The starting design was a 124-residue nanobody that sat against a helix near the N terminus of its target, an aminoglycoside phosphotransferase from Streptacidiphilus (possibly one domain of it).

Target sequence: MTTQLGDDAHYVDTTARLFGWLVDWQESGRLLLRRGEWVAQVHFSASRAFVRSLVHGPARESRELGLTETIKLLEREGFPVPRLGS

Starting design: QVQLQESGGGLVQTGGSLRLSCKASGRTDDIHTMAWSRQAPGKQREFVASIIWSDGSTYYSGSVKGRFTVSRDNAKETVYLQMNDLKPEDSAVYYCAAIVLVDGVLTAESPVYWGRGTQVTVSS

Structure prediction before any mutation:
Amino acid sequence: MTTQLGDDAHYVDTTARLFGWLVDWQESGRLLLRRGEWVAQVHFSASRAFVRSLVHGPARESRELGLTETIKLLEREGFPVPRLGS
Amino acid sequence: QVQLQESGGGLVQTGGSLRLSCKASGRTDDIHTMAWSRQAPGKQREFVASIIWSDGSTYYSGSVKGRFTVSRDNAKETVYLQMNDLKPEDSAVYYCAAIVLVDGVLTAESPVYWGRGTQVTVSS
Repeated sequence: MTTQLGDDAHYVDTTARLFGWLVDWQESGRLLLRRGEWVAQVHFSASRAFVRSLVHGPARESRELGLTETIKLLEREGFPVPRLGS
Repeated sequence: QVQLQESGGGLVQTGGSLRLSCKASGRTDDIHTMAWSRQAPGKQREFVASIIWSDGSTYYSGSVKGRFTVSRDNAKETVYLQMNDLKPEDSAVYYCAAIVLVDGVLTAESPVYWGRGTQVTVSS
């Protein structure tokens, strides 16, 4: 059973680091993630549960993403993956 | 300066189990988090599971939660991934990773070290 408090923040932080994003925890408690032209501002509640991500990339248009979409973005735009049949 | 070596991959039937190992060597005192990711042919590498080295807290992706268990052997600097109830969509190369402290803390530039991967193939 996954722990409740802080799980989402760890999930986002760890995924970002694994996939080569710059990870910058702000004093406000927001998490700023950067890779190339991608920027994600991730908001958490006081108990560190995920609230939303505000994200923009090369097109500069802002989008609001949920947790699953945020994780998929981090994986997709992260460091180059090995070419195993792709 | 952390080296990671995965083992335990192989061929298994749907519904079966495998246990992967990841042994860390080098400057292992600085490891903060050990993690597993995977990549199937033609797909993006994705997070699977992680364990915080100091307190054993574990985290799982939704696709493996309830079926996979990550654990640590304190004495052997080794992390395991127990994979139960395997499905064909679990077929992938599984990679071990370590996120490492800089001067005792996680920083924006904390290094990540990766293993070479081990193949898991789940047959119908």

Numbering is sequential along each chain, and residues belong to the binder unless assigned to the target. CDR2 met target Asp7 and His10, while CDR3 covered target Thr14, Arg17, Leu18 and Leu22. In the framework, Ala35, Phe47 and Trp114 gathered around target Leu18, and Arg45 lay against target Phe19 and Pro82. All structures and outcomes described here were computed, and no affinity was measured. Each trial was compared with the incumbent, the best design up to that point.

Trial 1 combined Thr33 to Ala, Tyr59 to Glu, Ile99 to Gln and Leu106 to Tyr, and predicted affinity fell sharply. The variant could not be placed reliably, so its contacts were unknown. In the earlier pose, Glu59 would bring a negative charge near target Asp7, and Gln99 would put a polar amide where isoleucine had met target Thr14, Arg17 and Leu18. Either may have contributed.

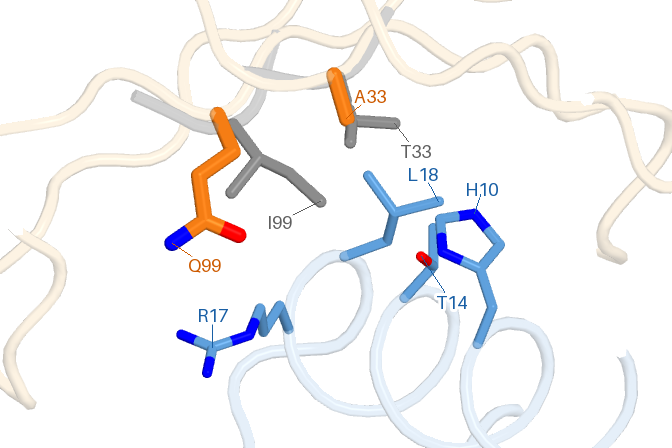
Ile99 to Gln and Thr33 to Ala, laid onto the earlier pose, with old side chains gray, new ones orange, and target His10, Thr14, Arg17 and Leu18 blue. The close-ups each come from a single predicted structure, whose polar contacts are dashed; the discussion ignores those that don't recur across predictions.

Trial 2, Asp55 to Ser, was predicted to be neutral. Neither side chain made lasting contact with the target, which probably explains why removing the charge mattered little. Arg45 gained a hydrogen bond to the backbone of target Phe79, but the starting design remained the incumbent.

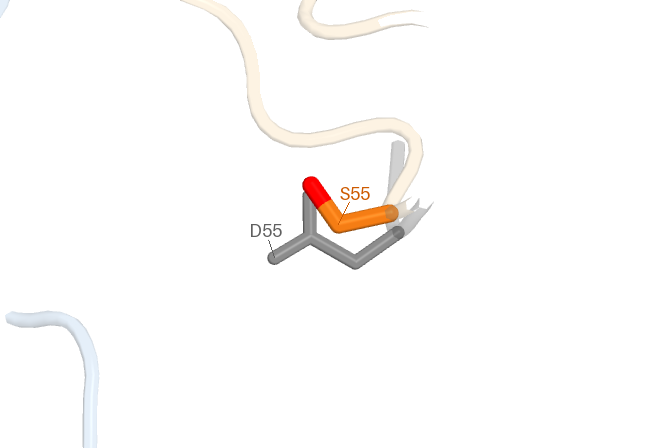
Asp55 to Ser, with no target residue near enough to be drawn.

In trial 3, Ser50 to Leu gave a predicted gain and was carried forward. Serine had hydrogen-bonded to target His10, whereas leucine rested against both target His10 and Thr14, a helical turn apart. Covering this surface with a larger nonpolar group was apparently worth more than the bond. Elsewhere, Arg45 bonded to the backbone of target Phe79, while Phe47 and Ile99 drew away from target Leu18.

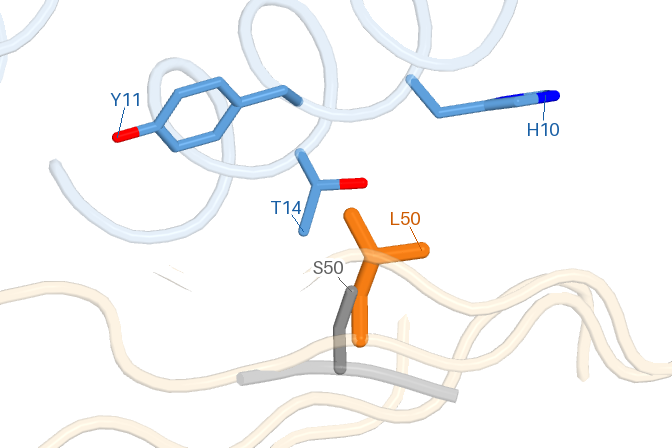
Ser50 to Leu beside target His10, Tyr11 and Thr14.

Trial 4 paired Leu50 to Thr with Tyr59 to Ile and was predicted to be deleterious. The shorter Thr50 kept target Thr14 but lost target His10. In the incumbent, Tyr59 lay against target Asp7 and Tyr11 and hydrogen-bonded to target Asp8; isoleucine kept the packing and reached target His10, but its side chain could not supply that bond. The two effects could not be separated.

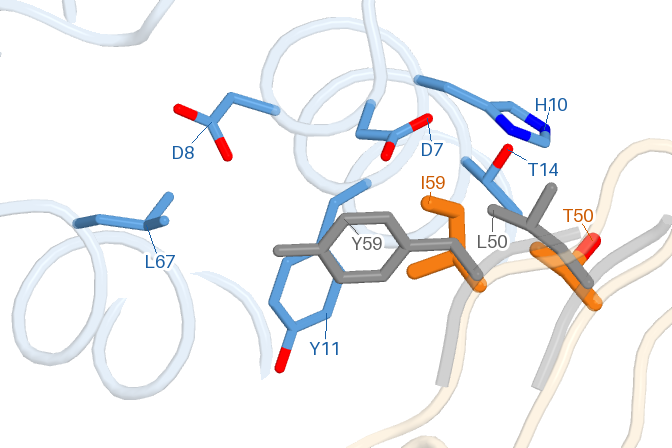
Tyr59 to Ile and Leu50 to Thr near target Asp7, Asp8, His10, Tyr11 and Thr14.

Val112 to Ala, in trial 5, caused a large predicted loss. Valine had leaned on target Arg17, and alanine made no stable contact. Gln44 and Arg45 also lost hydrogen bonds to the target backbone, although CDR3 gained contacts with target Leu22 and Val23. Valine's branched side chain may therefore have both covered the arginine and helped seat the framework.

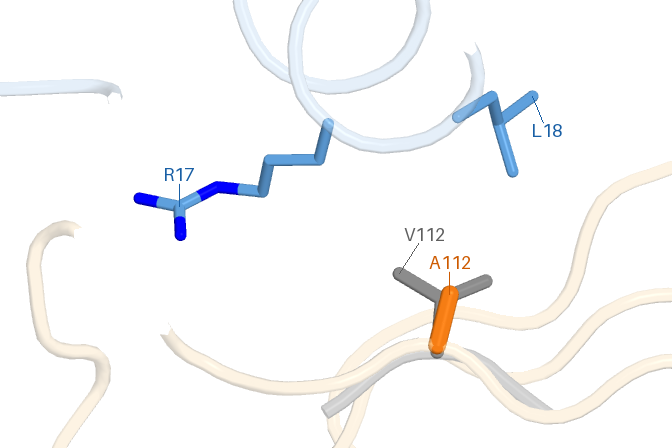
Val112 to Ala beside target Arg17 and Leu18.

Trial 6 introduced Leu50 to Thr and Tyr59 to Phe, and predicted affinity fell. Phenylalanine stayed against target Asp7 and Tyr11 but, lacking a hydroxyl, made no bond to target Asp8. Thr50 again missed target His10, and Arg45 lost its bonds to the target backbone. Keeping an aromatic ring was thus insufficient, at least alongside Thr50.

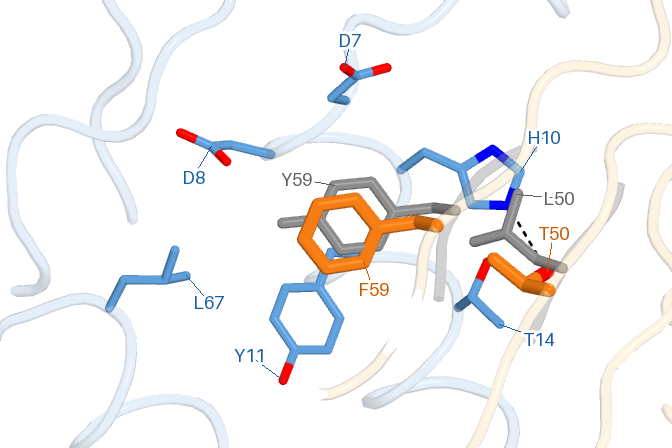
Tyr59 to Phe and Leu50 to Thr near target Asp7, Asp8, His10, Tyr11 and Thr14.

In trial 7, Leu50 to Ser, Ile52 to Arg, Ser54 to Gly and Val105 to Ile together gave a predicted loss. Ser50 only grazed target Thr14, while Arg52 kept isoleucine's contact with target His10 and added a hydrogen bond to it. Positions 54 and 105 stayed off the interface. Given trial 3, giving up leucine was a plausible cause, though it was not isolated here.

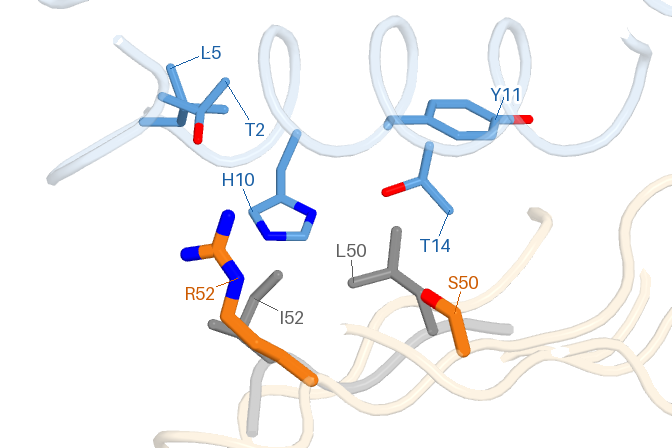
Leu50 to Ser and Ile52 to Arg near target Leu5, His10, Tyr11 and Thr14.

Trial 8 comprised Thr58 to Asp, Tyr59 to Phe, Thr107 to Ile and Ser110 to His, and was predicted to be strongly deleterious. His110 formed new hydrogen bonds with target Arg17, and Ile107 kept the backbone bond to that residue. However, Phe59 lacked the bond to target Asp8, and position 58 lost its faint contact with target Asp7, possibly through charge repulsion. The framework also let go of target Phe79 and Pro82, and these losses may have outweighed the additions.

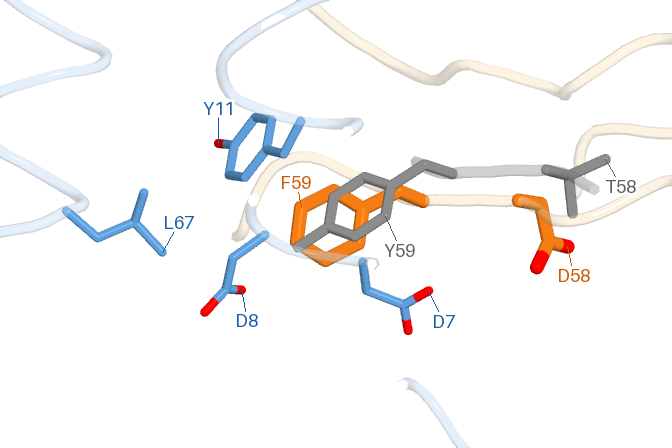
Tyr59 to Phe and Thr58 to Asp near target Asp7, Asp8, Tyr11 and Leu67.

With Leu106 to Phe in trial 9, predicted affinity fell. The ring preserved leucine's contact with target Arg17 and extended to target Asp13, so the contacts offered no clear explanation. An aromatic face may simply have been a poor neighbour for that carboxylate.

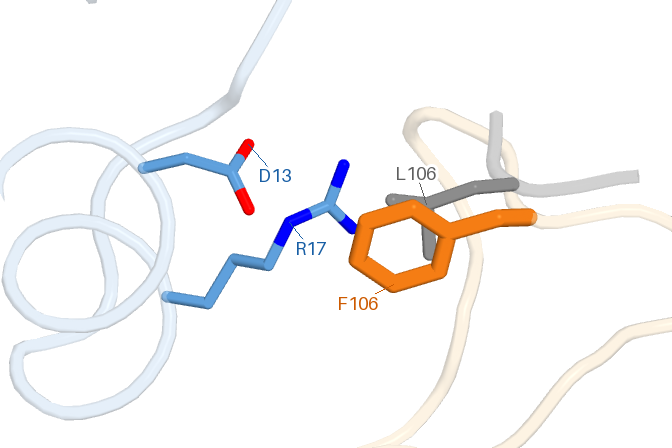
Leu106 to Phe beside target Asp13 and Arg17.

Trial 10, Asp55 to Ser with Ala108 to Ser, was predicted to be beneficial, and both mutations entered the incumbent. Position 55 remained clear of the target. Ala108 had brushed target Leu22 and Val23, and serine brushed only the latter. These contacts did not account for the gain. The neutral result of trial 2 pointed toward Ser108 or the combination, but came from a different background.

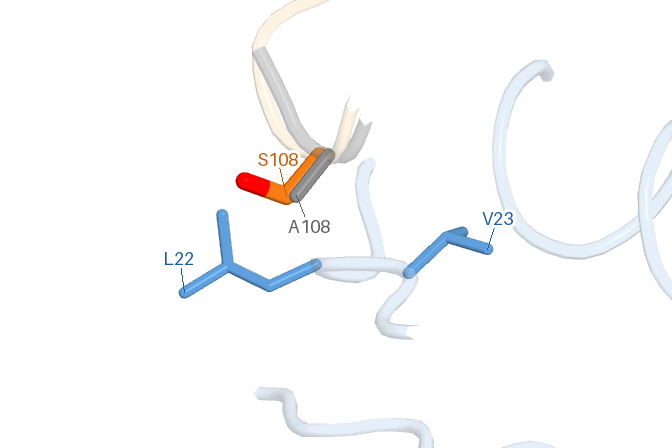
Ala108 to Ser beside target Leu22 and Val23.

Trial 11 tested Ile99 to Gln alone and produced a large predicted loss. Isoleucine had fitted against target Thr14 and Arg17, whereas glutamine merely skimmed these and target Asp13. The binder shifted, bringing CDR1 onto target His10 and Thr14 but parting Ala35 from target Leu18 and Leu50 from target His10. A branched nonpolar residue at position 99 seemed important for holding the pose.

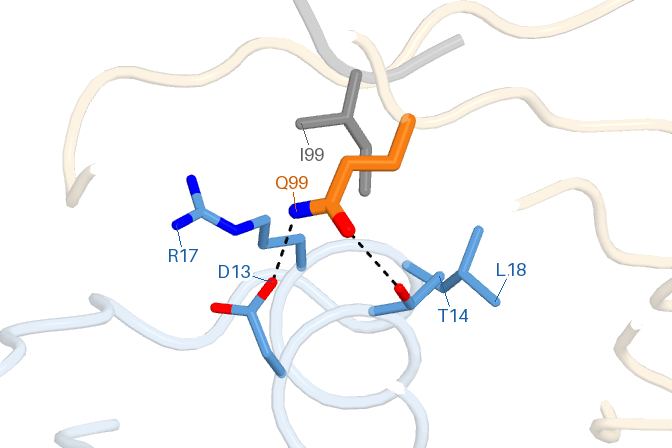
Ile99 to Gln among target Asp13, Thr14, Arg17 and Leu18.

Tyr59 to Met and Tyr113 to Gln, in trial 12, were predicted to be deleterious. Methionine retained contact with target Asp7 and Tyr11 but, like isoleucine and phenylalanine, did not bond to target Asp8. Gln113 gave up tyrosine's contact with target Ser86, and Leu50 slipped off target His10. Removing either tyrosine could have been responsible.

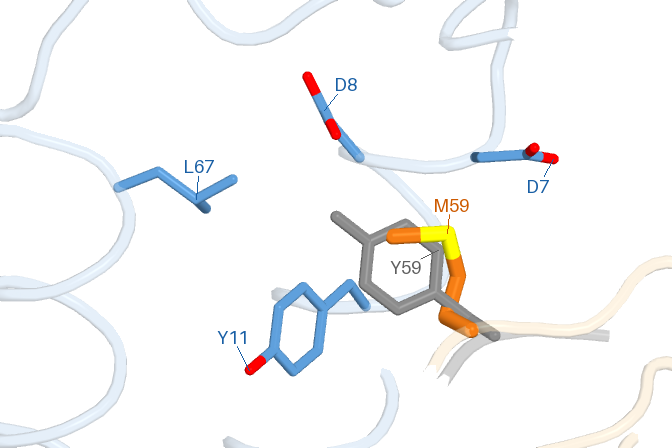
Tyr59 to Met near target Asp7, Asp8, Tyr11 and Leu67.

Trial 13 brought together Thr33 to Tyr, Ile99 to Leu, Leu106 to Val and Ser108 to Leu; predicted affinity fell steeply. No dependable pose emerged. Ile99 and Leu106 had both rested on target Arg17, while Thr33 and Ser108 had been marginal to the interface. Reshaping the first pair while enlarging the second may have spoiled the fit, but no single mutation could be blamed.

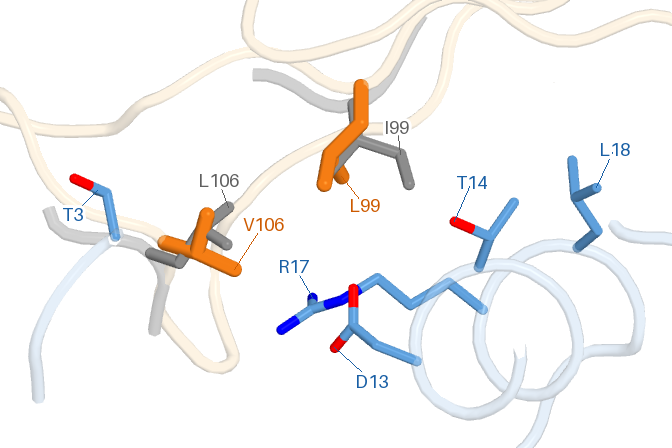
Ile99 to Leu and Leu106 to Val near target Asp13, Thr14, Arg17 and Leu18.

When trial 14 changed Ile52 to Gly, predicted affinity rose, and the variant became the incumbent. Glycine kept little of isoleucine's contact with target His10. Instead, Thr33 hydrogen-bonded to that histidine, and His32 settled against target Thr3 and bonded to its backbone. Removing the side chain probably gave CDR1 room to approach.

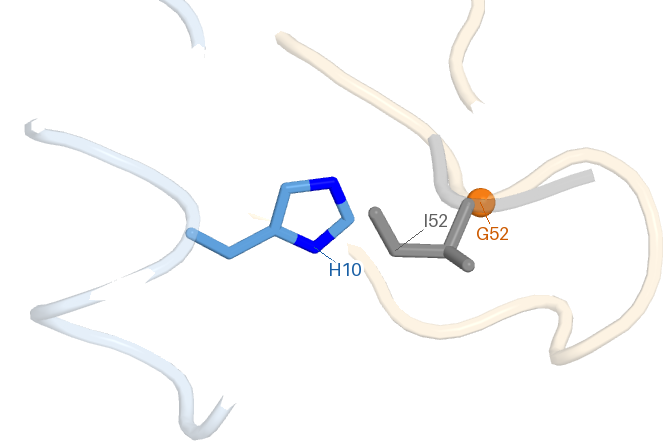
Ile52 to Gly beside target His10.

In trial 15, His32 to Ser, Tyr59 to Ser, Ala97 to Leu and Thr107 to Trp led to a large predicted loss. The binder's position was too uncertain to assign contacts. The serines removed rings that had engaged target Thr3 (from His32) and target Asp7, Asp8 and Tyr11 (from Tyr59). Added bulk at positions 97 and 107 might also have crowded target Leu18 and Arg17.

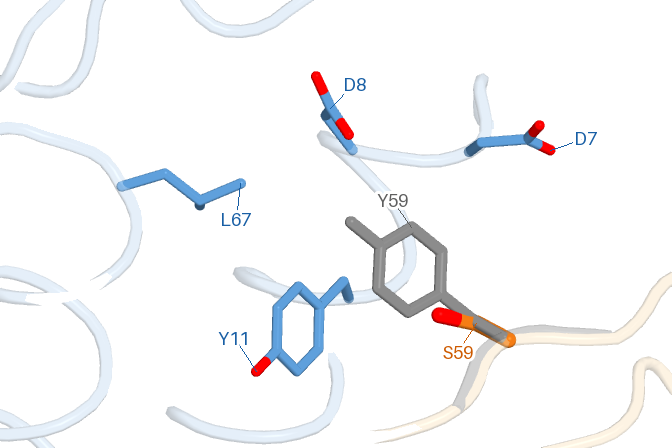
Tyr59 to Ser, laid onto the earlier pose, near target Asp7, Asp8, Tyr11 and Leu67.

Trial 16 combined Thr58 to Ala, Asp103 to Asn, Thr107 to Tyr and Glu109 to Asp for a predicted gain, and all four were retained. Ala58 and Asp109 came into light contact with target Gly6 and Leu22, respectively, while Asn103 stayed clear. Tyr107 preserved the backbone bond to target Arg17. The clearer change was indirect: His32 lost its bond to target Thr3 and lay against target Gln4, which now hydrogen-bonded with the backbones of Trp53 and Ser54. This rearrangement may explain the gain, though it could not be traced to one mutation.

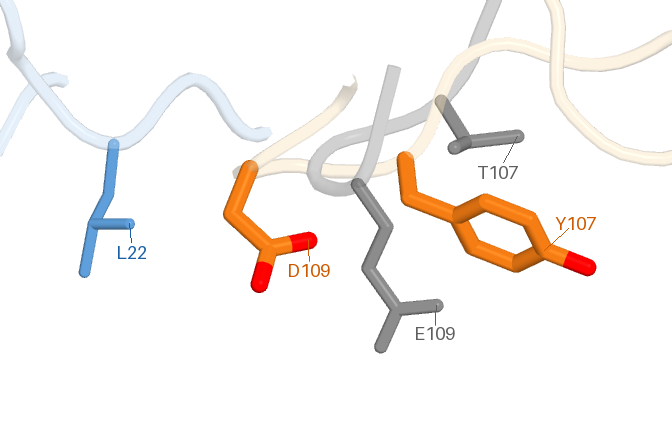
Thr107 to Tyr and Glu109 to Asp near target Leu22.

Trial 17, Leu50 to Thr with Ser54 to Asp, was predicted to be strongly deleterious. This time threonine kept both target His10 and Thr14. Ser54 had bonded to target Gln4 through backbone and side chain, whereas aspartate disengaged. His32 also left target Gln4, and Arg45 lost its bonds to the target backbone. Disruption around the glutamine was a plausible cause, but Thr50 had accompanied earlier predicted losses and could not be excluded.

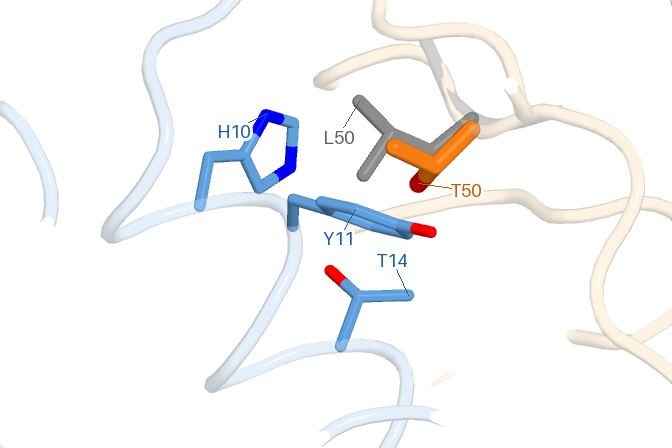
Leu50 to Thr beside target His10, Tyr11 and Thr14.

Trial 18 introduced His32 to Asp, Leu50 to Val, Ser57 to Arg and Asp109 to Leu, and predicted affinity fell markedly. Where Ser57 had rested on target Leu5, arginine bonded to its backbone and formed a salt bridge with target Asp7. Leu109 covered target Gly20 and Leu22. Against this, Asp32 lost target Gln4, Val50 lost target His10, and Thr33, Gln44 and Arg45 gave up hydrogen bonds. The new interactions apparently could not replace the established ones.

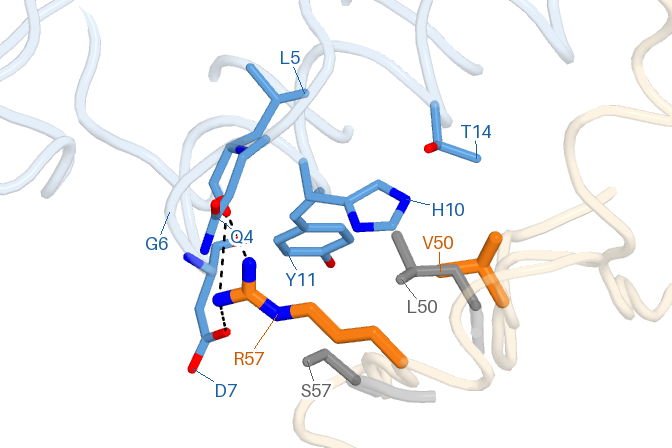
Ser57 to Arg and Leu50 to Val near target Gln4, Leu5, Asp7, His10 and Thr14.

The best design overall came from trial 16 and represented a large predicted gain over the start. It carried Ser50 to Leu, Ile52 to Gly, Asp55 to Ser, Thr58 to Ala, Asp103 to Asn, Thr107 to Tyr, Ala108 to Ser and Glu109 to Asp.

Final design: QVQLQESGGGLVQTGGSLRLSCKASGRTDDIHTMAWSRQAPGKQREFVALIGWSSGSAYYSGSVKGRFTVSRDNAKETVYLQMNDLKPEDSAVYYCAAIVLVNGVLYSDSPVYWGRGTQVTVSS

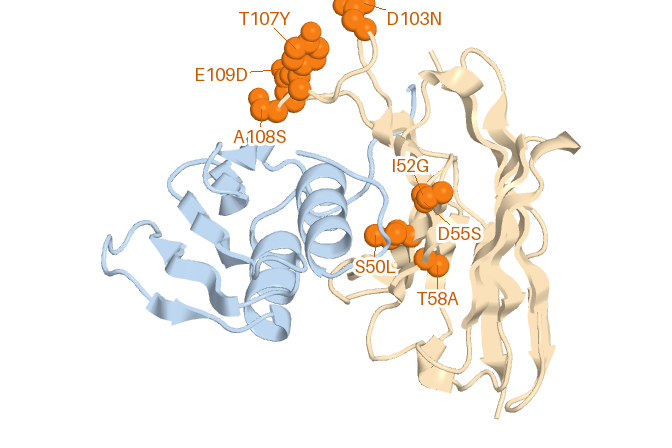
The whole final complex, with the target pale blue, the binder pale orange and side chains that differ from the start as orange spheres.

The predictions favored aliphatic side chains along the target helix: Leu50 over target His10 and Thr14, and Ile99, Leu106 and Val112 around target Arg17. Single mutations supported each choice, as they did glycine at position 52, which appeared to let Thr33 reach target His10. Less direct evidence favored Tyr59, for both packing and its bond to target Asp8, and His32 with small polar residues at positions 54 and 55 around target Gln4. The modelled interface also rested on backbone bonds from positions 107 and 108 to target Arg17 and Val23, and on framework residues, notably Gln44, Arg45, Phe47 and Trp114.

The predictions disfavored glutamine at position 99, phenylalanine at 106, alanine at 112 and every combination that shortened Leu50 or replaced Tyr59. They also argued against adding hydrogen bonds or salt bridges at the expense of the framework's hold on the target.